The binder, a nanobody, covers a stretch of beta strands and neighboring loops on an Smr domain-containing protein from a Rhodothermaceae bacterium. Every structure and change in binding described here is a computed prediction, unconfirmed by measurement.

Target sequence: MMNPRLTDDGIRPELDLHGCTVNEALKLARQLIIESVRRGRDSVRLIHGKSTSTPGNRTIKSALTELIDSSELALHVSGAFKSEGHMIIALRRRGNRHIPGRMTLRNISHS

Starting nanobody: QVQLQESGGGLVQPGGSLRLSCAASGTDYRLFFMGWYRQAPGKERELVASINNVEKTNYAESVEGRFTISRDNVKNTLYLQMNSLKPEDTAMYYCRDYVNGSWGQGTQVTVSS

Computed backbone of the complex, before any changes:
């Protein structure tokens, strides 16, 4: 299975970040959240795998937690559910119309 | 399988109050991350309020201070207390389970003089 992977059913996109560096994971998560808000989606799922007991290293999970709670994304995020291997992020639609079409890794990286 | 059923809607005068309920049915189910949405005719469905598994809440600006989301984990029921209702609050109200991806069927709230 090739990672990272974005699977989108047209309603709630799911981004699998296994195998990403922390910086790659943050970039992709940021892009997905912003594009999902623009398209009027109500939530996204981020799959990051379990936090390990490896001391001293920043994990994808811990970095995403900081990003999701940051002021940078406060306009876009209305809430979050954080579990061992994934997060579900509720989005501030702010009246945006639902834009149909599936998101892909390629089309969330273009303006 | 989890089913969500909203209730408590109705016709009310401006300034009135209603309490919506969303009952979850199914075995071994928890209401970890829930929201209330509403959809008026001709408009997009919008988030009204949400509550996560650590009781952190969020509200749409249009309802802040008037609506309160809460949850009863013993009854597996989500609530929306709606006070100081305005005609603009008229909509079909839906319960959302973000973890399972489920929607309820909706309950109508109509605010008119």
């Amino acid at each position: 299975m090739m990672n990272p992977r974005l699977t989108d059913d047209g309603i709630r996109p799911e981004l699998d970040l296994h195998g990403c560096t922390v910086n790659e994971a943050l970039k992709l998560a940021r892009q997905l959240i912003i594009e999902s808000v623009r398209r009027g989606r109500d939530s996204v799922r981020l799959i990051h795998g379990k936090s390990t007991s490896t001391p001293g290293n920043r994990t994808i999970k811990s970095a995403l937690t900081e990003l999701i709670d940051s002021s940078e994304l406060a306009l876009h995020v209305s809430g979050a559910f954080k579990s061992e291997g994934h997060m579900i992020i509720a989005l501030r639609r702010r009246g945006n119309r639902h834009i149909p079409g599936r998101m892909t890794l390629r089309n969330i990286s273009h303006s | 399988q989890v089913q969500l059923q909203e209730s408590g809607g109705g016709l009310v005068q401006p300034g009135g109050s209603l309490r919506l309920s969303c009952a979850a049915s199914g075995t071994d189910y928890r209401l970890f991350f829930m929201g209330w949405y509403r959809q008026a005719p001709g408009k997009e469905r919008e988030l009204v309020a949400s509550i996560n598994n650590v009781e952190k809440t969020n509200y749409a600006e249009s309802v802040e201070g008037r609506f309160t989301i809460s949850r009863d984990n013993v009854k597996n029921t989500l609530y929306l207390q709606m006070n100081s209702l305005k005609p603009e609050d008229t909509a079909m109200y839906y319960c959302r389970d973000y973890v399972n991806g489920s929607w309820g069927q909706g309950t109508q709230v109509t605010v008119s003089s």

Numbering runs sequentially along each chain rather than by an antibody scheme. Mutations are always in the binder and are made on the current lead, initially the starting nanobody.

Q: Phe32 rests against target Phe81, while Tyr98 touches target Ser43 and Ala90 and makes a backbone hydrogen bond to Arg12. Does tyrosine in place of Phe32, with valine in place of Tyr98, make the binder stickier?

A: No, it is predicted to be far less sticky. No reliable binding arrangement emerges. Losing the ring at 98 may matter, but this round cannot separate the mutations.

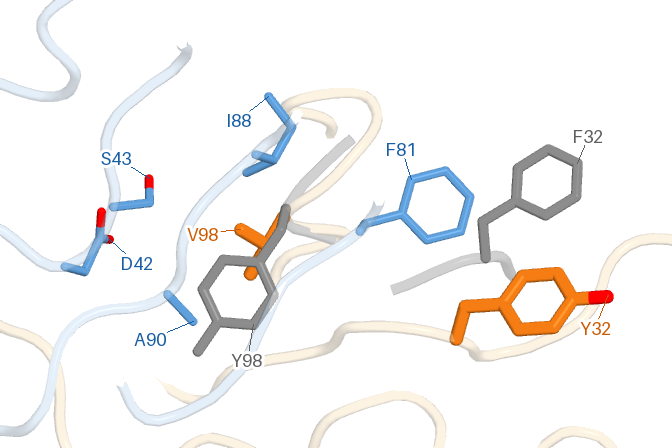
Tyrosine at 32 and valine at 98 near target Ser43, Phe81 and Ala90, with old side chains gray, new ones orange and target residues blue. Throughout, dashed lines are the polar contacts of just the one model drawn; only those that persist from model to model count as bonds in the text.

Q: Arg96 forms a salt bridge with target Asp42, near Tyr98's contact with target Ser43. How does proline in place of Arg96, with arginine in place of Tyr98, rate for affinity?

A: Strongly negative, by prediction. The binder's placement becomes uncertain, perhaps because proline removes the charge pair and constrains the CDR3 loop while arginine replaces a packing ring.

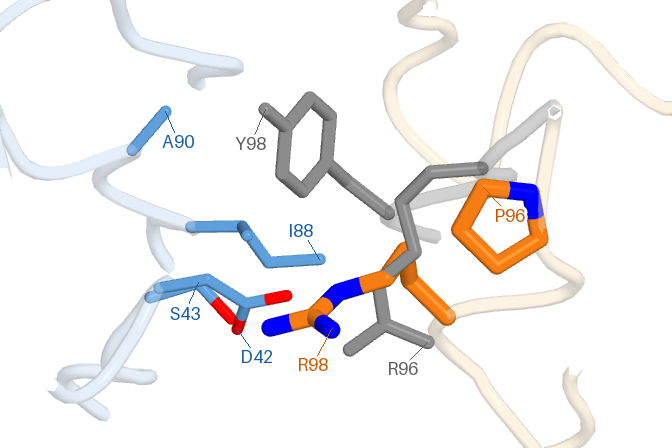
Proline at 96 and arginine at 98, laid onto the earlier pose by target Asp42, Ser43 and Ala90.

Q: Ser50 grazes target Ser78, and Tyr98 leans on target Ser43 and Ala90. On a budget for improvements only, does alanine in place of Ser50, with phenylalanine in place of Tyr98, qualify?

A: It doesn't; computed binding falls sharply. Each mutation removes a hydroxyl, but without a trustworthy structure neither loss can be singled out.

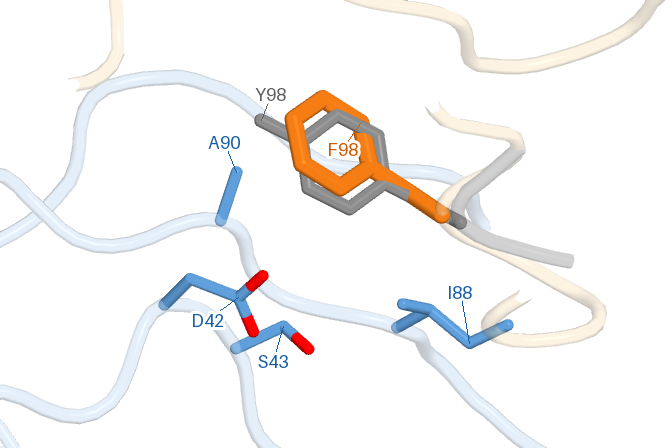
Phenylalanine at 98, laid onto the earlier pose near target Ser43 and Ala90.

Q: Asn53 touches target Phe81, while Asn58 meets target Ser78 and hydrogen-bonds to Arg92. Might histidine in place of Asn53, with glutamine in place of Asn58, weaken binding?

A: Yes, far poorer binding is expected. No convincing complex appears; possibly these CDR2 positions accommodate larger side chains badly.

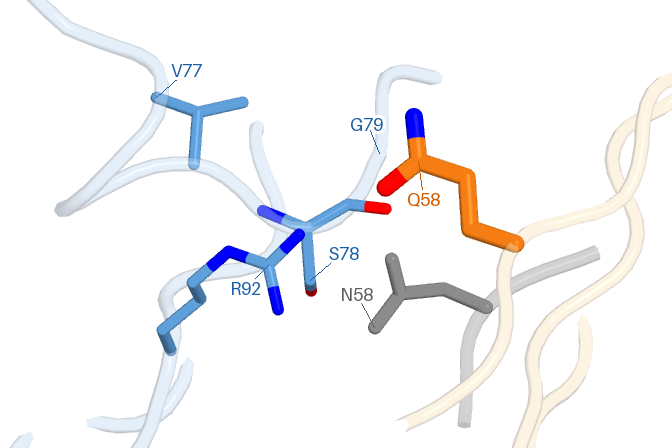
Glutamine at 58 near target Ser78 and Arg92.

Q: Val99 sits against target Phe81 and Ile88. Does leucine in place of Val99 make the binder stickier?

A: No, it is modelled as much less sticky. This mutation alone leaves the pose in doubt, suggesting that the hydrophobic patch suits compact valine better than longer leucine.

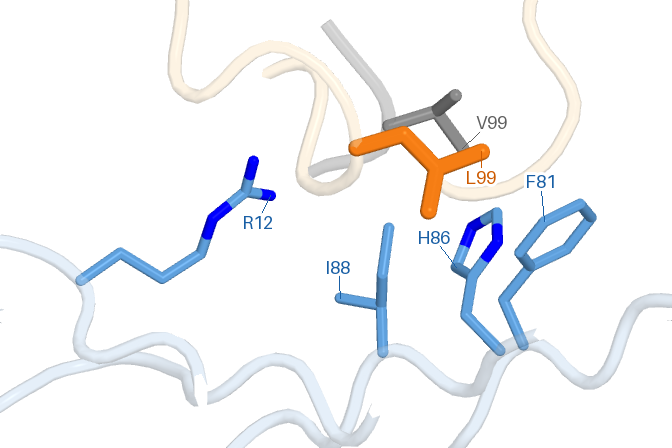
Leucine at 99, laid onto the earlier pose beside target Phe81 and Ile88.

Q: Phe33 covers target Gly79, Ala80, Phe81, Ile88 and Ala90, and Arg96 pairs with target Asp42. Is tryptophan in place of Phe33, with lysine in place of Arg96, positive, negative or null for affinity?

A: Heavily negative, the prediction says. The binder finds no dependable position. Tryptophan may be too bulky for these strands, though lysine could also contribute.

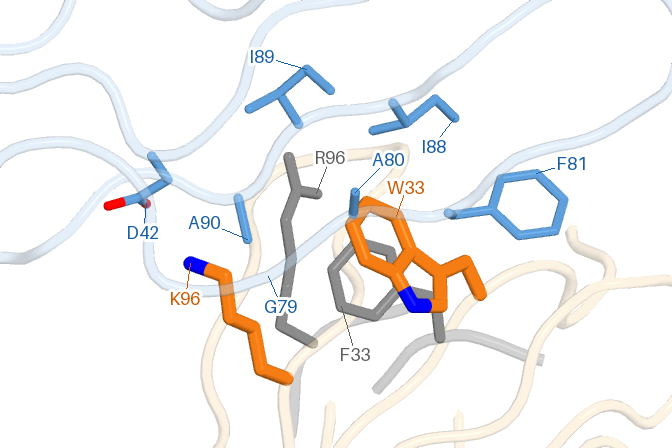
Tryptophan at 33 and lysine at 96 near target Asp42, Phe81 and Ala90.

Q: Neither Tyr29 nor Gly101 touches the target consistently. Does serine in place of Tyr29, with isoleucine in place of Gly101, qualify as an improvement?

A: It qualifies; predicted binding goes up, and this becomes the current lead. Ile101 lies against target Arg12, Val99 gains a backbone hydrogen bond to that arginine, and Ser29 makes no lasting contact. Covering arginine's nonpolar stem plausibly helps, although neither mutation is tested alone.

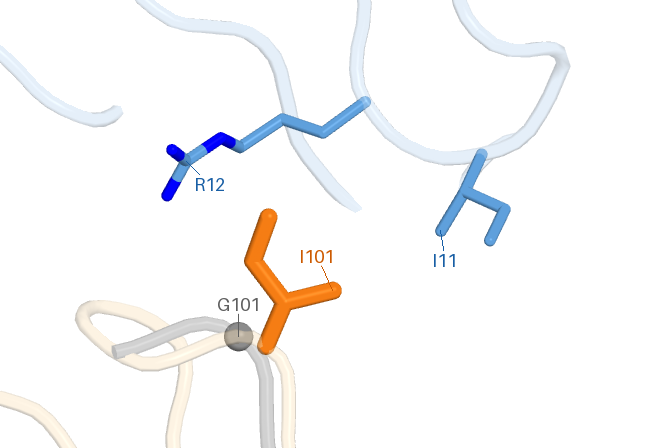
Isoleucine at 101 beside target Ile11 and Arg12.

Q: Tyr98 contacts target Ser43 and Ala90, with a backbone bond to Arg12. Might aspartate in place of Tyr98 bind more poorly?

A: Yes, much poorer binding is expected. The complex cannot be placed reliably. Aspartate probably sacrifices ring packing, and its charge may repel nearby target Asp42.

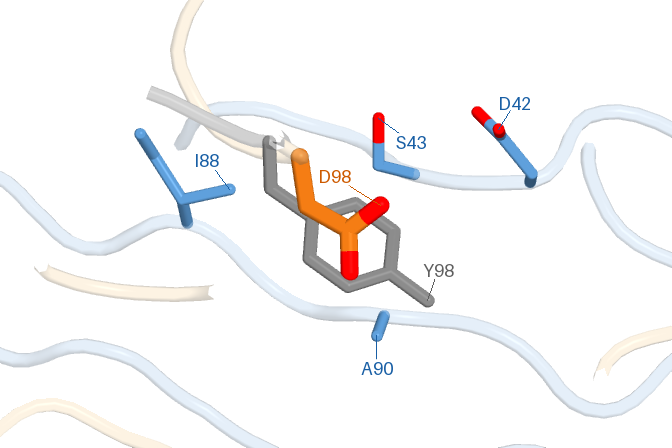
Aspartate at 98, laid onto the earlier pose near target Asp42, Ser43 and Ala90.

Q: Starting from those same contacts, does isoleucine in place of Tyr98 make the binder stickier?

A: No, it is predicted to be less sticky. The backbone bond to target Arg12 survives, but packing against Ser43 and Ala90 disappears. Binder Tyr37 also loses touch with target Asp42, and Asn58 loses its bond to target Arg92. Hydrophobicity alone seems a poor substitute for a flat ring.

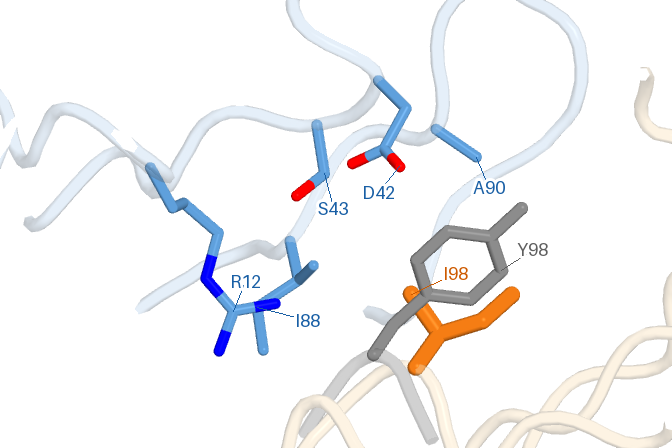
Isoleucine at 98 near target Arg12, Ser43 and Ala90.

Q: Asn53 touches target Phe81, and Val99 contacts target Arg12, Phe81 and Ile88. How does tryptophan in place of Asn53, with leucine in place of Val99, rate?

A: Strongly negative for computed affinity. No clear pose results. Leucine was damaging alone and may explain this, leaving tryptophan's effect unknown.

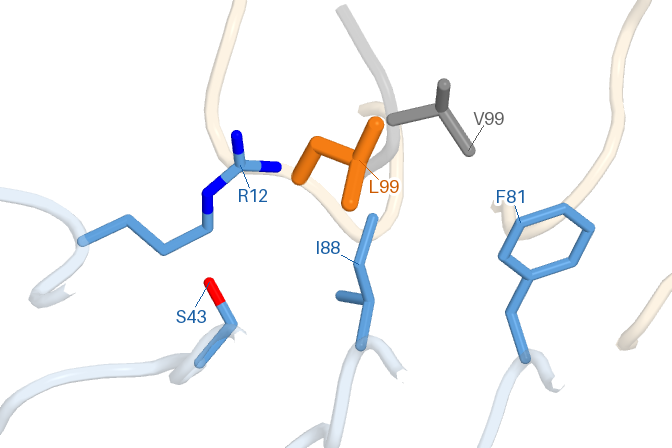
Leucine at 99, laid onto the earlier pose by target Arg12, Phe81 and Ile88.

Q: Phe32, in CDR1, rests on target Phe81. Does leucine in place of Phe32 earn a share of the budget?

A: It does; modelled binding rises, and Leu32 joins the current lead. It still touches target Phe81, so a ring appears unnecessary here. The contacts alone do not explain the gain.

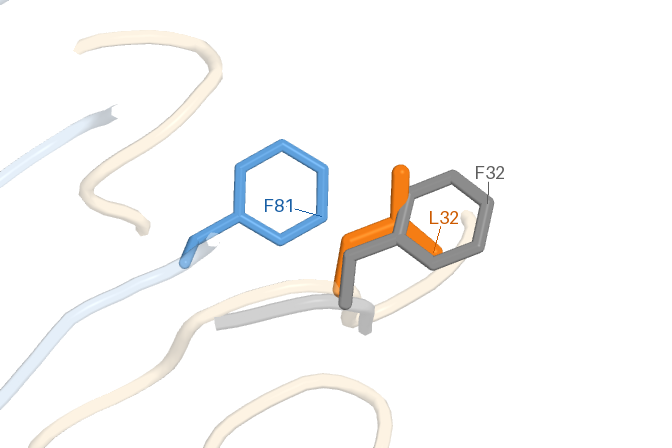
Leucine at 32 beside target Phe81.

Q: Arg96 pairs with target Asp42, and Tyr98 now contacts target Ala90 and Arg12. Might lysine in place of Arg96, with phenylalanine in place of Tyr98, weaken binding?

A: No; better binding is predicted, and both carry forward. Lys96 keeps the salt bridge, while Phe98 keeps tyrosine's contacts and also meets target Ser43. The ring seems to matter more than the hydroxyl. Both mutations appeared in earlier losing pairs, so those losses may reflect their partners or the older background.

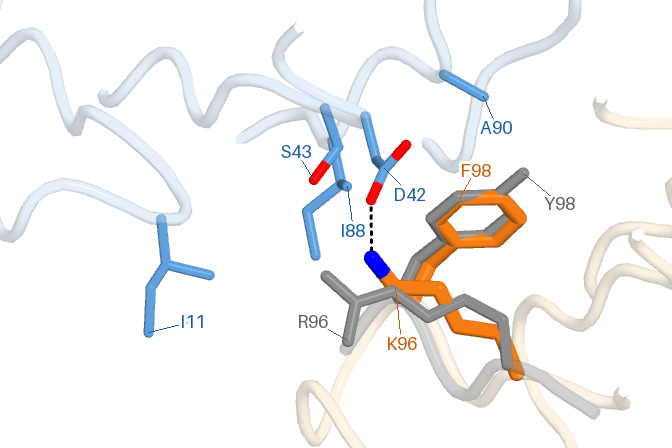
Lysine at 96 and phenylalanine at 98 near target Asp42, Ser43 and Ala90.

Q: Ile101 lies along target Arg12. Does glutamate in place of Ile101 make the binder stickier?

A: No, it is computed to be about equally sticky, so the current lead stands. Glu101 keeps the packing and adds a salt bridge to target Arg12 and a hydrogen bond to Ser43. However, Lys96 loses its bridge to target Asp42 and Val99 its backbone bond to target Arg12, so gains and losses may cancel.

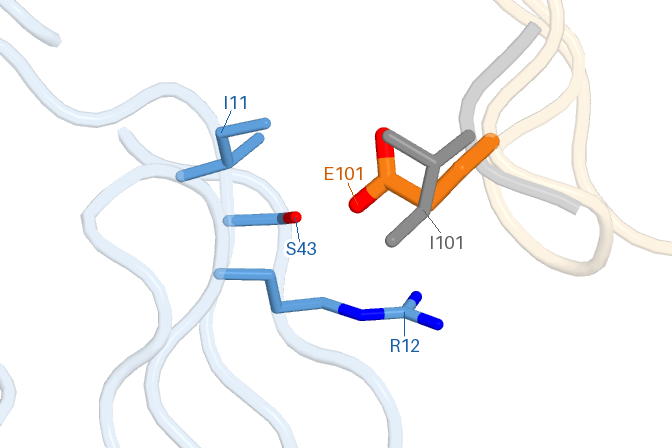
Glutamate at 101 near target Arg12 and Ser43.

Q: Phe33 covers the target strands around Phe81 and Ile88, and Asn52 hydrogen-bonds to the backbone of target Ala80. Is tryptophan in place of Phe33, with leucine in place of Asn52, positive, negative or null?

A: Very negative for predicted affinity. The binder shifts: Trp33 meets target Asp42, Ser43, Phe81 and Ala90, while Leu52 trades the hydrogen bond for contact with target Ser78 and Phe81. Despite new contacts elsewhere, others vanish, including Glu44's salt bridge to target Arg93. Extra bulk, the lost polar anchor or both may drive the shift.

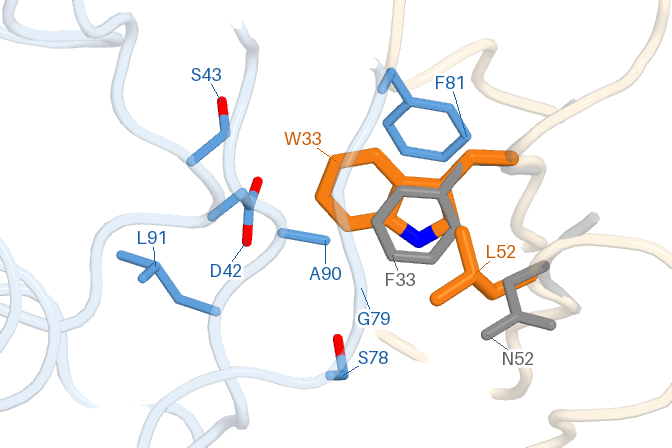
Tryptophan at 33 and leucine at 52 near target Asp42, Ser78 and Phe81, with the old binder laid onto the new pose.

Q: Phe33 spans target Gly79 to Phe81, plus Ile88 and Ala90. Does serine in place of Phe33 qualify for the budget?

A: It doesn't; expected binding drops steeply. No credible pose remains, probably because small, polar serine leaves this nonpolar patch uncovered.

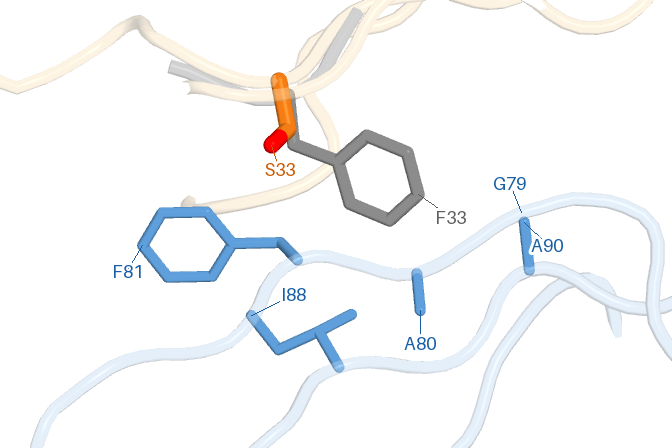
Serine at 33, laid onto the earlier pose by target Phe81, Ile88 and Ala90.

Q: On that same patch, might histidine in place of Phe33 bind more poorly?

A: Yes, far poorer binding is expected. Placement is again uncertain. A ring is apparently insufficient when it brings polar nitrogens to a hydrophobic surface.

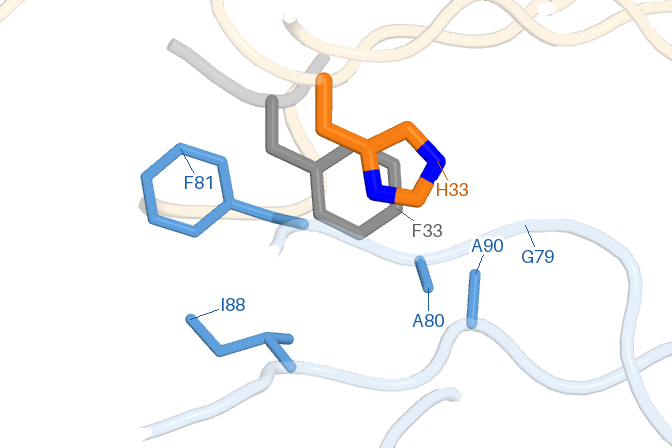
Histidine at 33 near target Phe81, Ile88 and Ala90.

Q: Phe33 covers that patch, Asn100 has no stable contact, and Ile101 touches target Arg12. Do leucine in place of Phe33, arginine in place of Asn100 and leucine in place of Ile101 make the binder stickier?

A: Yes, it is predicted to be stickier, and all are kept. Both leucines preserve their predecessors' contacts, and Arg100 finds no steady partner. Binder Leu47 gains a backbone-to-backbone hydrogen bond with target Arg93, and Lys56 a salt bridge with target Asp69. Asn58 switches its hydrogen bond from target Ser78's backbone to Arg92, while Lys96 loses its bridge to target Asp42. The interface may settle more snugly, but no single mutation can take the credit.

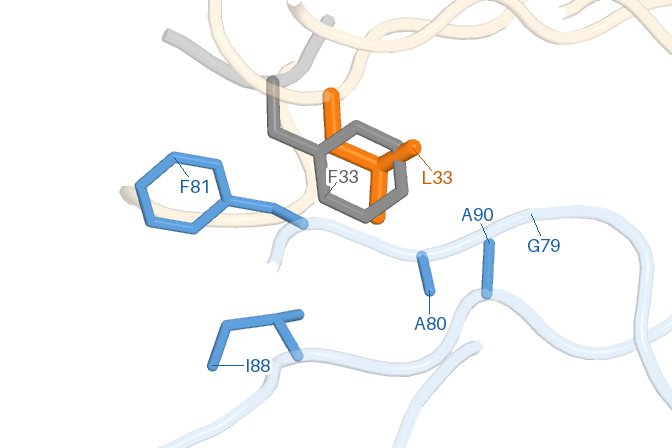
Leucine at 33 near target Gly79, Ala80, Phe81, Ile88 and Ala90.

That round yields the best design, predicted to bind far better than the start. It carries Ser29, Leu32, Leu33, Lys96, Phe98, Arg100 and Leu101.

Final sequence: QVQLQESGGGLVQPGGSLRLSCAASGTDSRLLLMGWYRQAPGKERELVASINNVEKTNYAESVEGRFTISRDNVKNTLYLQMNSLKPEDTAMYYCKDFVRLSWGQGTQVTVSS

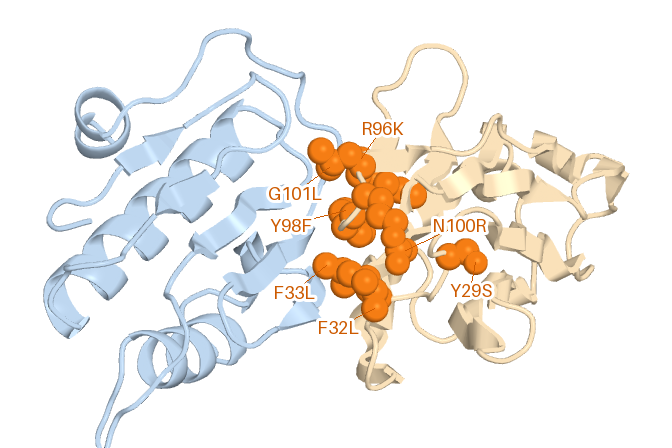
The final complex, with the target pale blue, the binder pale orange and side chains that differ from the start as orange spheres.

The predictions favor a binder that covers the target's strands with moderately sized hydrophobic side chains: leucine at 32 and 33 and valine at 99, all around target Phe81. They favor an aromatic ring at 98 over target Ala90, and a side chain at 101, such as leucine or isoleucine, that lies along target Arg12, which also takes backbone hydrogen bonds from binder positions 98 and 99. Around this core, the best design retains polar contacts from its Tyr37, Ser50, Asn52, Lys56 and Asn58.

They disfavor serine, histidine and probably tryptophan at 33, aspartate or isoleucine at 98, and leucine at 99. An added salt bridge need not improve predicted binding when existing bonds are lost alongside it.